The antibody Fv in this study covered a patch made of a helix, the proline-containing loop after it, and a strand near the C-terminus. That surface belonged to a sequence from an ATP-dependent 26S proteasome regulatory subunit of Methanosarcinaceae. All structures and binding effects described here were computed, and none was measured.

Target sequence: MTKAGLWMRKRALIDTEPSITDEKAVEILKEFMSSQPPIGEEKASTVKVLSSSLVWKEDNEDKTRLAWWIRFIDSSFERDDSLPASVLIDAHSGEMLLFDYSRN

Starting Fv: VH: QVQLVQSGAEVKKPGASVKVSCKASGYTFTDYSIHWVRQAPGQGLEWMGWIHNKYGQKNYTQMFQGRVTMTRDTSISTAYMEVSRLRSDDTAVYYCAREGTRKKPYGAFDVWGKGTTVTVSS VL: QSALTQPPSASGSPGQSVTISCTGTSSDVGGYDYVSWYQQHPGKAPKLMIYEVSKRPSGVPDRFSGSKSGNTASLTVSGLQAEDEADYYCSSVNNSLIWVFGGGTKLTVL

Modelled complex:
Amino acid sequence: MTKAGLWMRKRALIDTEPSITDEKAVEILKEFMSSQPPIGEEKASTVKVLSSSLVWKEDNEDKTRLAWWIRFIDSSFERDDSLPASVLIDAHSGEMLLFDYSRN
Amino acid sequence: QVQLVQSGAEVKKPGASVKVSCKASGYTFTDYSIHWVRQAPGQGLEWMGWIHNKYGQKNYTQMFQGRVTMTRDTSISTAYMEVSRLRSDDTAVYYCAREGTRKKPYGAFDVWGKGTTVTVSS
Amino acid sequence: QSALTQPPSASGSPGQSVTISCTGTSSDVGGYDYVSWYQQHPGKAPKLMIYEVSKRPSGVPDRFSGSKSGNTASLTVSGLQAEDEADYYCSSVNNSLIWVFGGGTKLTVL
């Protein structure tokens, strides 16, 4: 492997490797929820994470971003037929790219 | 002093875009969100959307999906709102207002800009 | 999506009390305690009068009070003064983080 080839592989690896863990992404989610009306601190403390996985998300400016896709519920989810909430958190910056929190 | 300073009045033709800025001072920008509210002449207040200054979460009213973009630059404590494909019924005063998220008053707009008049005419 | 429902006008004489209603749904006004009220004089930006249903920000006189029951919030202005003549808007938020204003009430002091 040439030095140029190694540099290219290092660039590609950085682009595909998260800078934040899924634990940090969940922490960001809970911090947002605890301060955001109408959710608030009480509901945020009841968050139960169902899954976390890395996905690629195209943003508004046609840039592809590596993101944590976190599926979760909280105490406002009455269990039975509700779809879980989800969030996409940029795996490098921690920016919240999508927050789907509709409960019915 | 806590204040929101908006960019100046704009006159636009139908089909153009407008971008209004809202510069915050006197408080920690990332402790709050910025909302955009417009008011057509003689009409009531219409909520357009918001952005969380810390986390970047944003929502728009259905009517503006696909036509509005709300952004912020935390390094200069400034929020922006851009409306594309302007129509004559977009003529309004556009306000920015802060929402307390980590500080009181929660879920309400305690500080408003003075408004930016956008006139869309041919 | 849909505006909260307010009466288009209200009136009272100096010293009287007036109550302005704001009706939403169980998904906004009825579901959460994040109802706020704004006063707007002609040509001016709105001013926050009430937040969290019944709380007054610093500098708002205690003759302005708020409450709610079910899906309807109320702003009561007691001891009416000429300066209270303005437009009044309620606002609420739902669990999708969408805010909405009421249609506004023009308060006239007779």
């Amino acid at each position: 492997m040439t030095k140029a080839g190694l540099w290219m592989r290092k660039r590609a690896l950085i682009d595909t490797e998260p800078s934040i863990t899924d634990e940090k992404a969940v922490e960001i989610l809970k911090e947002f929820m605890s301060s955001q009306p109408p959710i608030g601190e009480e509901k945020a403390s009841t968050v139960k994470v169902l899954s976390s996985s890395l996905v690629w998300k195209e943003d508004n400016e046609d840039k592809t971003r590596l993101a944590w896709w976190i599926r979760f519920i909280d105490s406002s989810f009455e269990r039975d037929d509700s779809l879980p909430a989800s969030v996409l958190i940029d795996a490098h910056s921690g920016e919240m790219l999508l927050f789907d929190y509709s409960r019915n | 002093q806590v204040q929101l300073v908006q960019s100046g009045a704009e006159v636009k033709k139908p089909g153009a875009s407008v971008k209004v800025s809202c510069k915050a001072s006197g408080y920690t920008f990332t402790d709050y969100s910025i909302h955009w509210v417009r008011q057509a002449p003689g009409q009531g207040l219409e909520w357009m959307g918001w952005i969380h200054n810390k986390y970047g979460q944003k929502n728009y009213t259905q009517m503006f999906q696909g036509r509005v973009t709300m952004t912020r630059d935390t390094s200069i404590s400034t929020a922006y709102m851009e409306v594309s494909r302007l129509r004559s019924d977009d003529t309004a005063v556009y306000y920015c207002a802060r929402e307390g998220t980590r500080k009181k008053p929660y879920g309400a707009f305690d500080v408003w800009g003075k408004g930016t008049t956008v006139t869309v005419s041919s | 999506q849909s505006a909260l429902t307010q009466p288009p006008s209200a009136s009272g004489s100096p010293g009287q009390s007036v109550t302005i209603s704001c009706t939403g749904t169980s998904s906004d006004v009825g579901g959460y305690d994040y109802v706020s009220w704004y006063q707007q004089h002609p040509g001016k930006a709105p001013k926050l009068m009430i937040y969290e249903v019944s709380k007054r920000p610093s500098g708002v006189p205690d003759r302005f009070s708020g409450s709610k029951s079910g899906n309807t919030a109320s702003l009561t202005v007691s001891g009416l003064q000429a300066e209270d003549e303005a437009d009044y808007y309620c606002s609420s938020v739902n669990n999708s983080l969408i805010w909405v204003f009421g249609g506004g009430t023009k308060l006239t002091v007779l």

Binder residues carry HC or LC, for heavy or light chain, and unlabelled residues are the target's. Numbering runs sequentially along each chain. Each mutant was built on the best design so far, called the template, and compared with it.

At the start, HC CDR-H2 gathered around F32 on the helix and reached M96 and F99 along the strand region. The LC met the loop at P37 and P38, while HC R72, in the framework, formed a salt bridge with E95.

## HC G100E

The first substitution put glutamate in CDR-H3, where HC G100 grazed P37. It was predicted to diminish binding sharply, and the mutant could not be placed confidently on the target. A charged side chain may not have fitted where glycine had none.

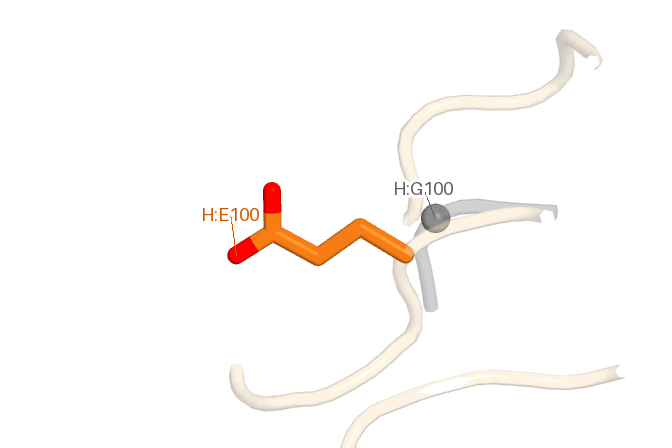
Close-up of HC G100E, with the old side chain gray and the new one orange; target residues, blue in these views, were too distant to draw here. Here and below, any dashes link polar atoms that lie close in one sampled model; a bond that most other predictions lack is treated as absent in the text.

## HC E99Y

Next door, HC E99 made only glancing contact with Q36 and P37. With tyrosine there, predicted affinity was much higher, and this mutant became the template. The new ring rested against P37, and HC R102 gained contact with S35. Aromatic faces pair well with proline rings, which probably made tyrosine a better partner than a carboxylate.

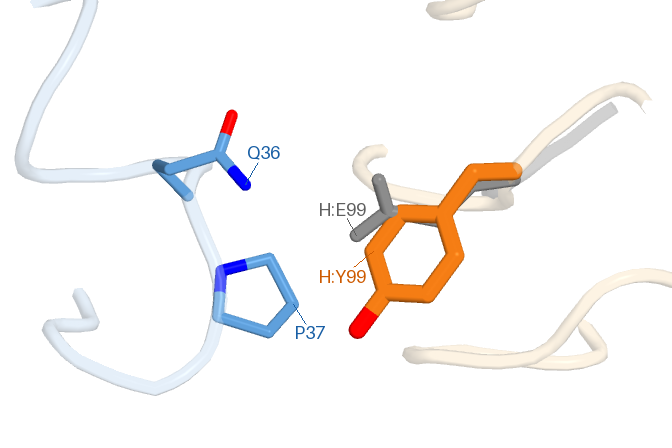
HC E99Y with target Q36 and P37.

## LC L97Q

In CDR-L3, LC L97 nestled against F32, Q36 and F99. Glutamine in its place was predicted to bind far worse, and no reliable pose emerged. A polar amide was probably a poor match for the phenylalanines.

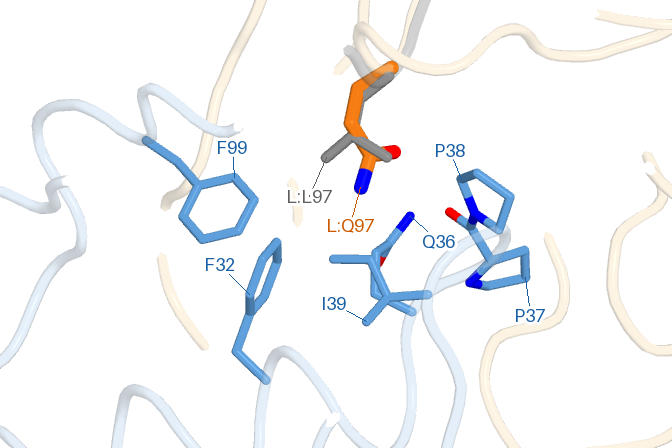
LC L97Q with target F32, Q36, P37, P38, I39 and F99.

## HC K58G

HC K58, in CDR-H2, had no consistent contact with the target. Replacing it with glycine lowered predicted affinity greatly. The glycine made no lasting contact either, but CDR-L3 rearranged: LC L97 left F32 and Q36 for P38, and LC N95 traded Y101 for packing and a hydrogen bond with R103. The lysine may have mattered indirectly, by supporting the shape of the binding site.

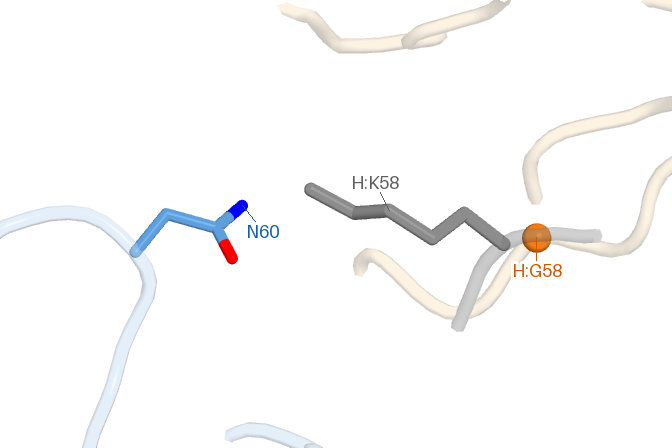
HC K58G with target N60.

## HC K54Y

This mutant placed tyrosine at HC K54, which just brushed E31. Predicted affinity was essentially unchanged, so the template stayed. The tyrosine found no steady partner, while HC Y55 gained a hydrogen bond to E31 and HC R102 lost S35. The position seemed to contribute little with either side chain.

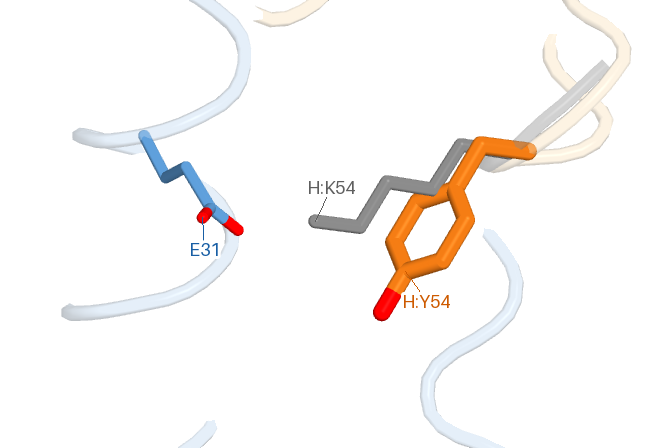
HC K54Y with target E31.

## LC L97M

Methionine was tried next at LC L97, the leucine against F32, Q36 and F99. The mutant was predicted to bind worse. Methionine kept Q36 and F99 and reached P38 but lost F32, and LC N95 came away from Y101. Its smaller penalty than glutamine's suggested that nonpolar character helped, with leucine's branched shape fitting best.

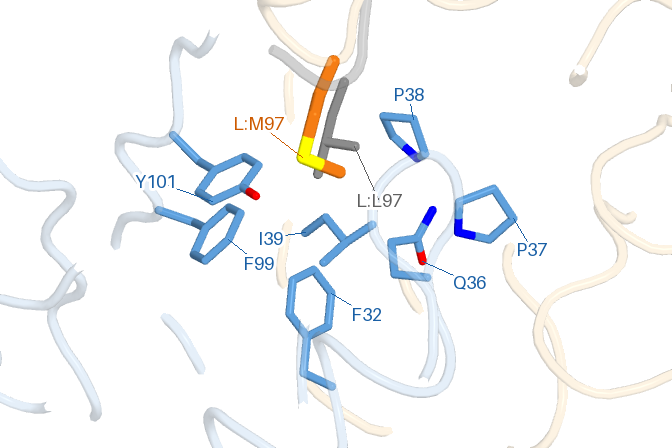
LC L97M with target F32, Q36, P37, P38, I39, F99 and Y101.

## LC Y34N

LC Y34, in CDR-L1, lay against P37 and P38. Substituting asparagine was predicted to diminish binding severely and left the pose uncertain. A short polar side chain probably could not replace a broad ring against the prolines.

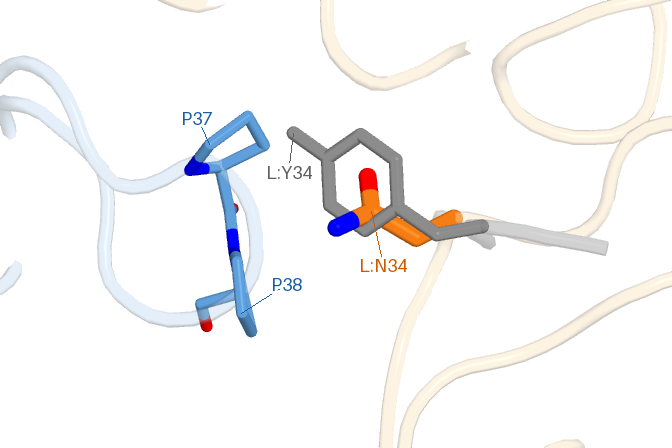
LC Y34N with target P37 and P38.

## HC G56P

Proline was introduced at HC G56, a CDR-H2 residue lightly touching E95 and M96. Predicted affinity fell steeply, with no trustworthy model of the complex. Glycine allows backbone angles that proline forbids, so the loop may have been distorted.

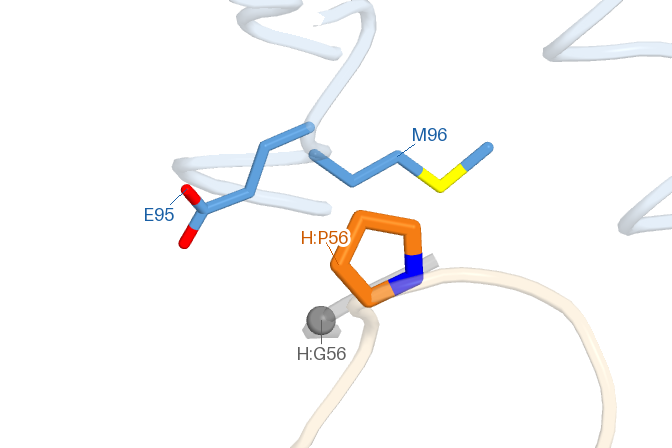
HC G56P with target E95 and M96.

## HC T101G

HC T101 pressed against S35 and P37 from CDR-H3. Trimmed to glycine, it gave a mutant predicted to bind much worse. Only a faint contact with S35 remained, LC L97 slid from F32 to P38, and LC N95 lost Y101. The threonine probably filled space at the end of the helix and helped seat the Fv.

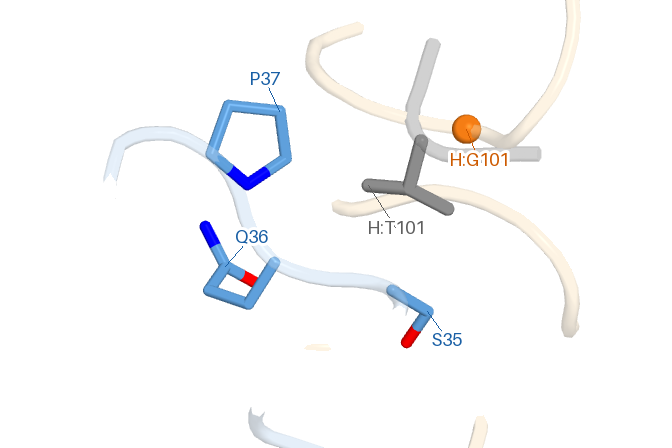
HC T101G with target S35, Q36 and P37.

## HC Y55L

HC Y55 contacted I28, E31, F32 and M96, and its backbone hydrogen-bonded to that of M96. Exchanging it for leucine was predicted to boost binding, and the new template carried this substitution alongside HC E99Y.

The pose shifted, with the leucine touching only E31 and F32. HC H52 gained a hydrogen bond to S35, HC Q57 moved from F99 toward G94 and E95, and the HC R72 salt bridge disappeared. A smaller nonpolar side chain may have let the loop settle differently, though these mixed changes did not clearly explain the gain.

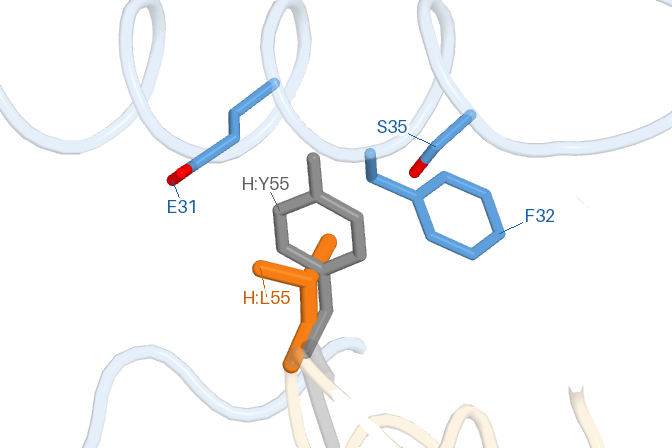
HC Y55L with target E31, F32 and S35, the old binder superimposed on the new pose.

## HC K58W

In this template HC K58 skimmed M96, and the substitution was to tryptophan. Predicted affinity was far lower, and no convincing pose was found. Since both removing and enlarging this side chain had cost heavily, lysine's charge or slender shape may have mattered, but its contacts offered no explanation.

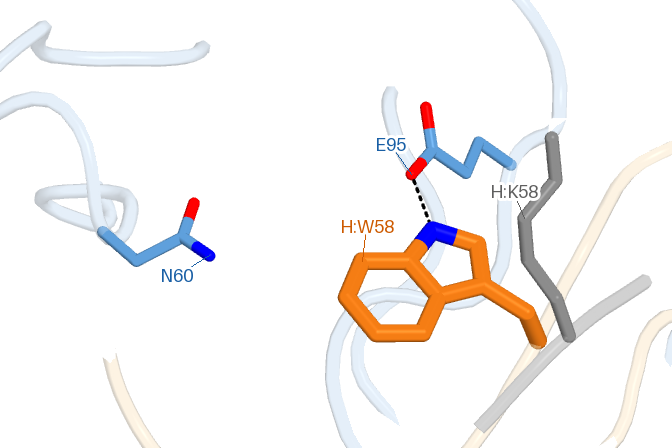
HC K58W with target N60 and E95.

## LC Y32E

LC Y32, in CDR-L1, leaned on P38, Y101 and R103. Glutamate here was predicted to diminish binding greatly, leaving the Fv without a dependable placement. Any attraction to R103 apparently could not make up for losing the aromatic surface.

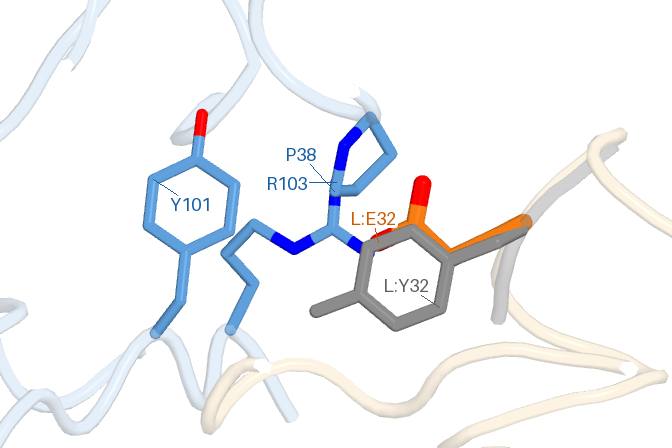
LC Y32E with target P38, Y101 and R103, the mutant superimposed on the template's pose.

## HC L55I

HC L55, in contact with E31 and F32, was changed to its isomer isoleucine. The result was predicted to bind far worse. Isoleucine touched the same residues, while HC H52 lost its hydrogen bond to S35 and LC L97 picked up I39. Unlike leucine and tyrosine, isoleucine branches right beside the backbone, which may have strained this loop.

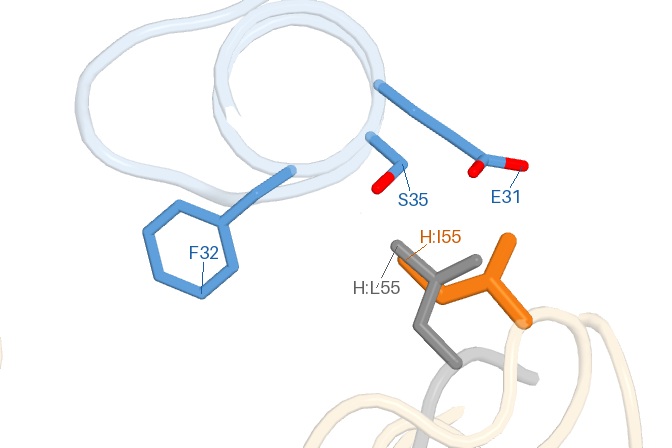
HC L55I with target E31, F32 and S35.

## LC N95F

LC N95 sat against Y101 and S102 and shared a backbone hydrogen bond with Y101. With phenylalanine at this CDR-L3 position, predicted affinity dropped a long way. The ring lay against R103 and N104 instead, LC Y32 lost R103, and HC Q57 lost E95. It was probably too bulky for the place asparagine had occupied.

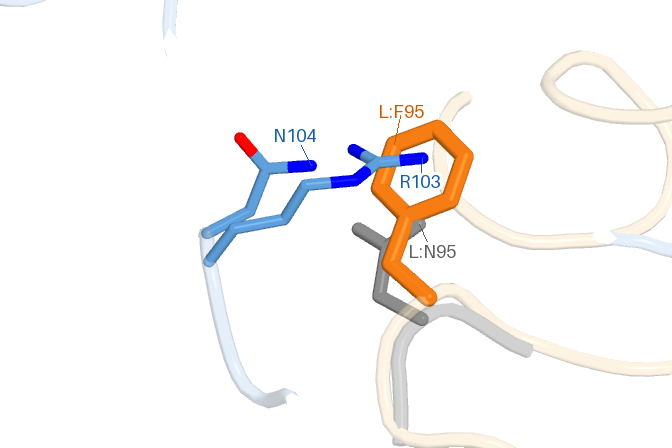
LC N95F with target R103 and N104, the old binder superimposed on the new pose.

## LC Y34L

Leucine took the place of LC Y34, the tyrosine on P37 and P38. This mutant was predicted to bind much worse, although leucine still reached both prolines. Together with the asparagine result, that suggested the site needed a flat aromatic face, and that being nonpolar was not enough.

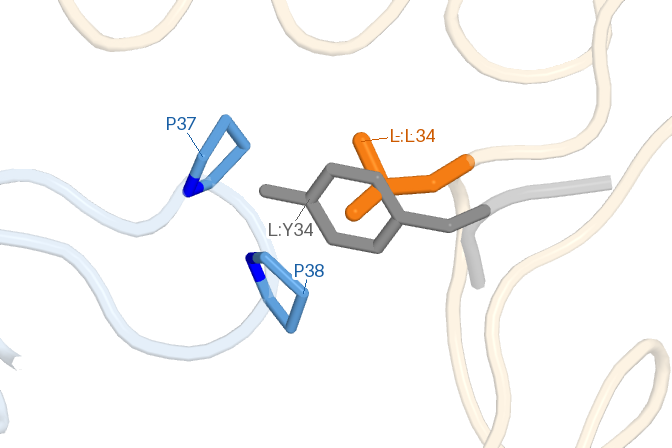
LC Y34L with target P37 and P38.

## HC Q57L

HC Q57 contacted F32, E95 and M96 and hydrogen-bonded to the backbone of G94 and M96. Switching it to leucine was predicted to boost binding, and the substitution was kept.

The pose shifted again, placing the leucine among F32, M96, L98 and F99. HC L55 left E31 for I28 and M96, restoring the backbone hydrogen bond with M96, while HC H52 lost its bond to S35 and LC Y32 lost R103. Covering this nonpolar patch probably outweighed the lost hydrogen bonds.

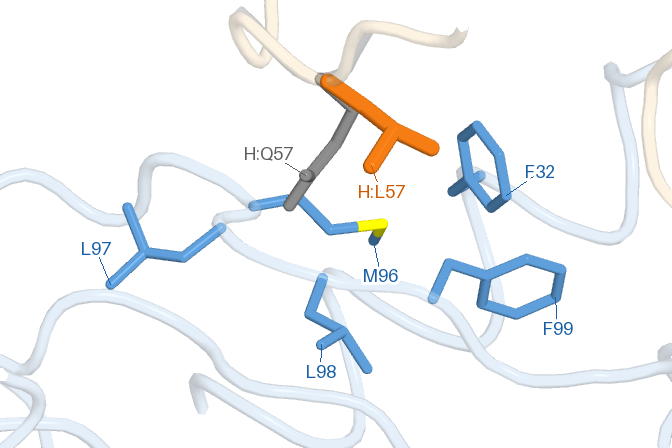
HC Q57L with target F32, M96, L97, L98 and F99, the old binder superimposed on the new pose.

## The resulting design

The best design overall combined HC E99Y, HC Y55L and HC Q57L. Its interface was modelled with confidence, and it was predicted to bind far better than the starting Fv.

Its sequence: VH: QVQLVQSGAEVKKPGASVKVSCKASGYTFTDYSIHWVRQAPGQGLEWMGWIHNKLGLKNYTQMFQGRVTMTRDTSISTAYMEVSRLRSDDTAVYYCARYGTRKKPYGAFDVWGKGTTVTVSS VL: QSALTQPPSASGSPGQSVTISCTGTSSDVGGYDYVSWYQQHPGKAPKLMIYEVSKRPSGVPDRFSGSKSGNTASLTVSGLQAEDEADYYCSSVNNSLIWVFGGGTKLTVL

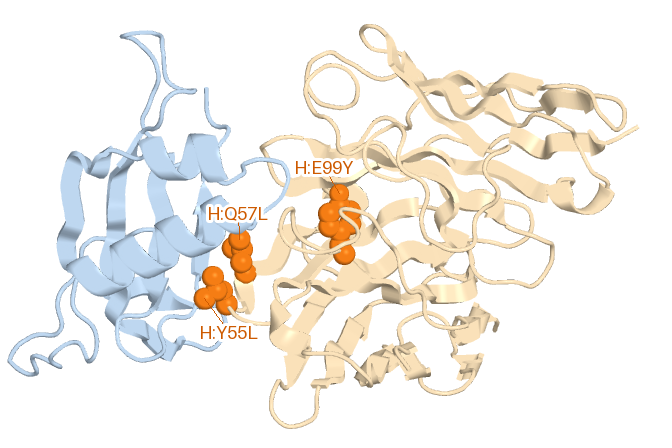
The whole complex, with the target pale blue, the binder pale orange and the side chains that differ from the start as orange spheres.

## What this target wanted

The predictions favored leucine on the nonpolar patch around F32: HC L55 toward I28 and M96, HC L57 toward L98 and F99, and LC L97 against Q36 and F99. At P37 and P38 they favored aromatic rings, supplied by HC Y99, LC Y32 and LC Y34, with HC T101 filling in beside S35. Compact LC N95 suited Y101. HC W50 on Q36, HC H52 on F32, LC V93 on P38 and the HC R72 salt bridge with E95 completed the interface, though none was varied.

The predictions argued against small polar or acidic replacements for the LC tyrosines, and against glutamine at LC L97. Even similar nonpolar residues fell short, including isoleucine at HC L55 and methionine at LC L97. They also favored leaving HC G56, HC G100 and HC K58 alone, however little those residues touched the target.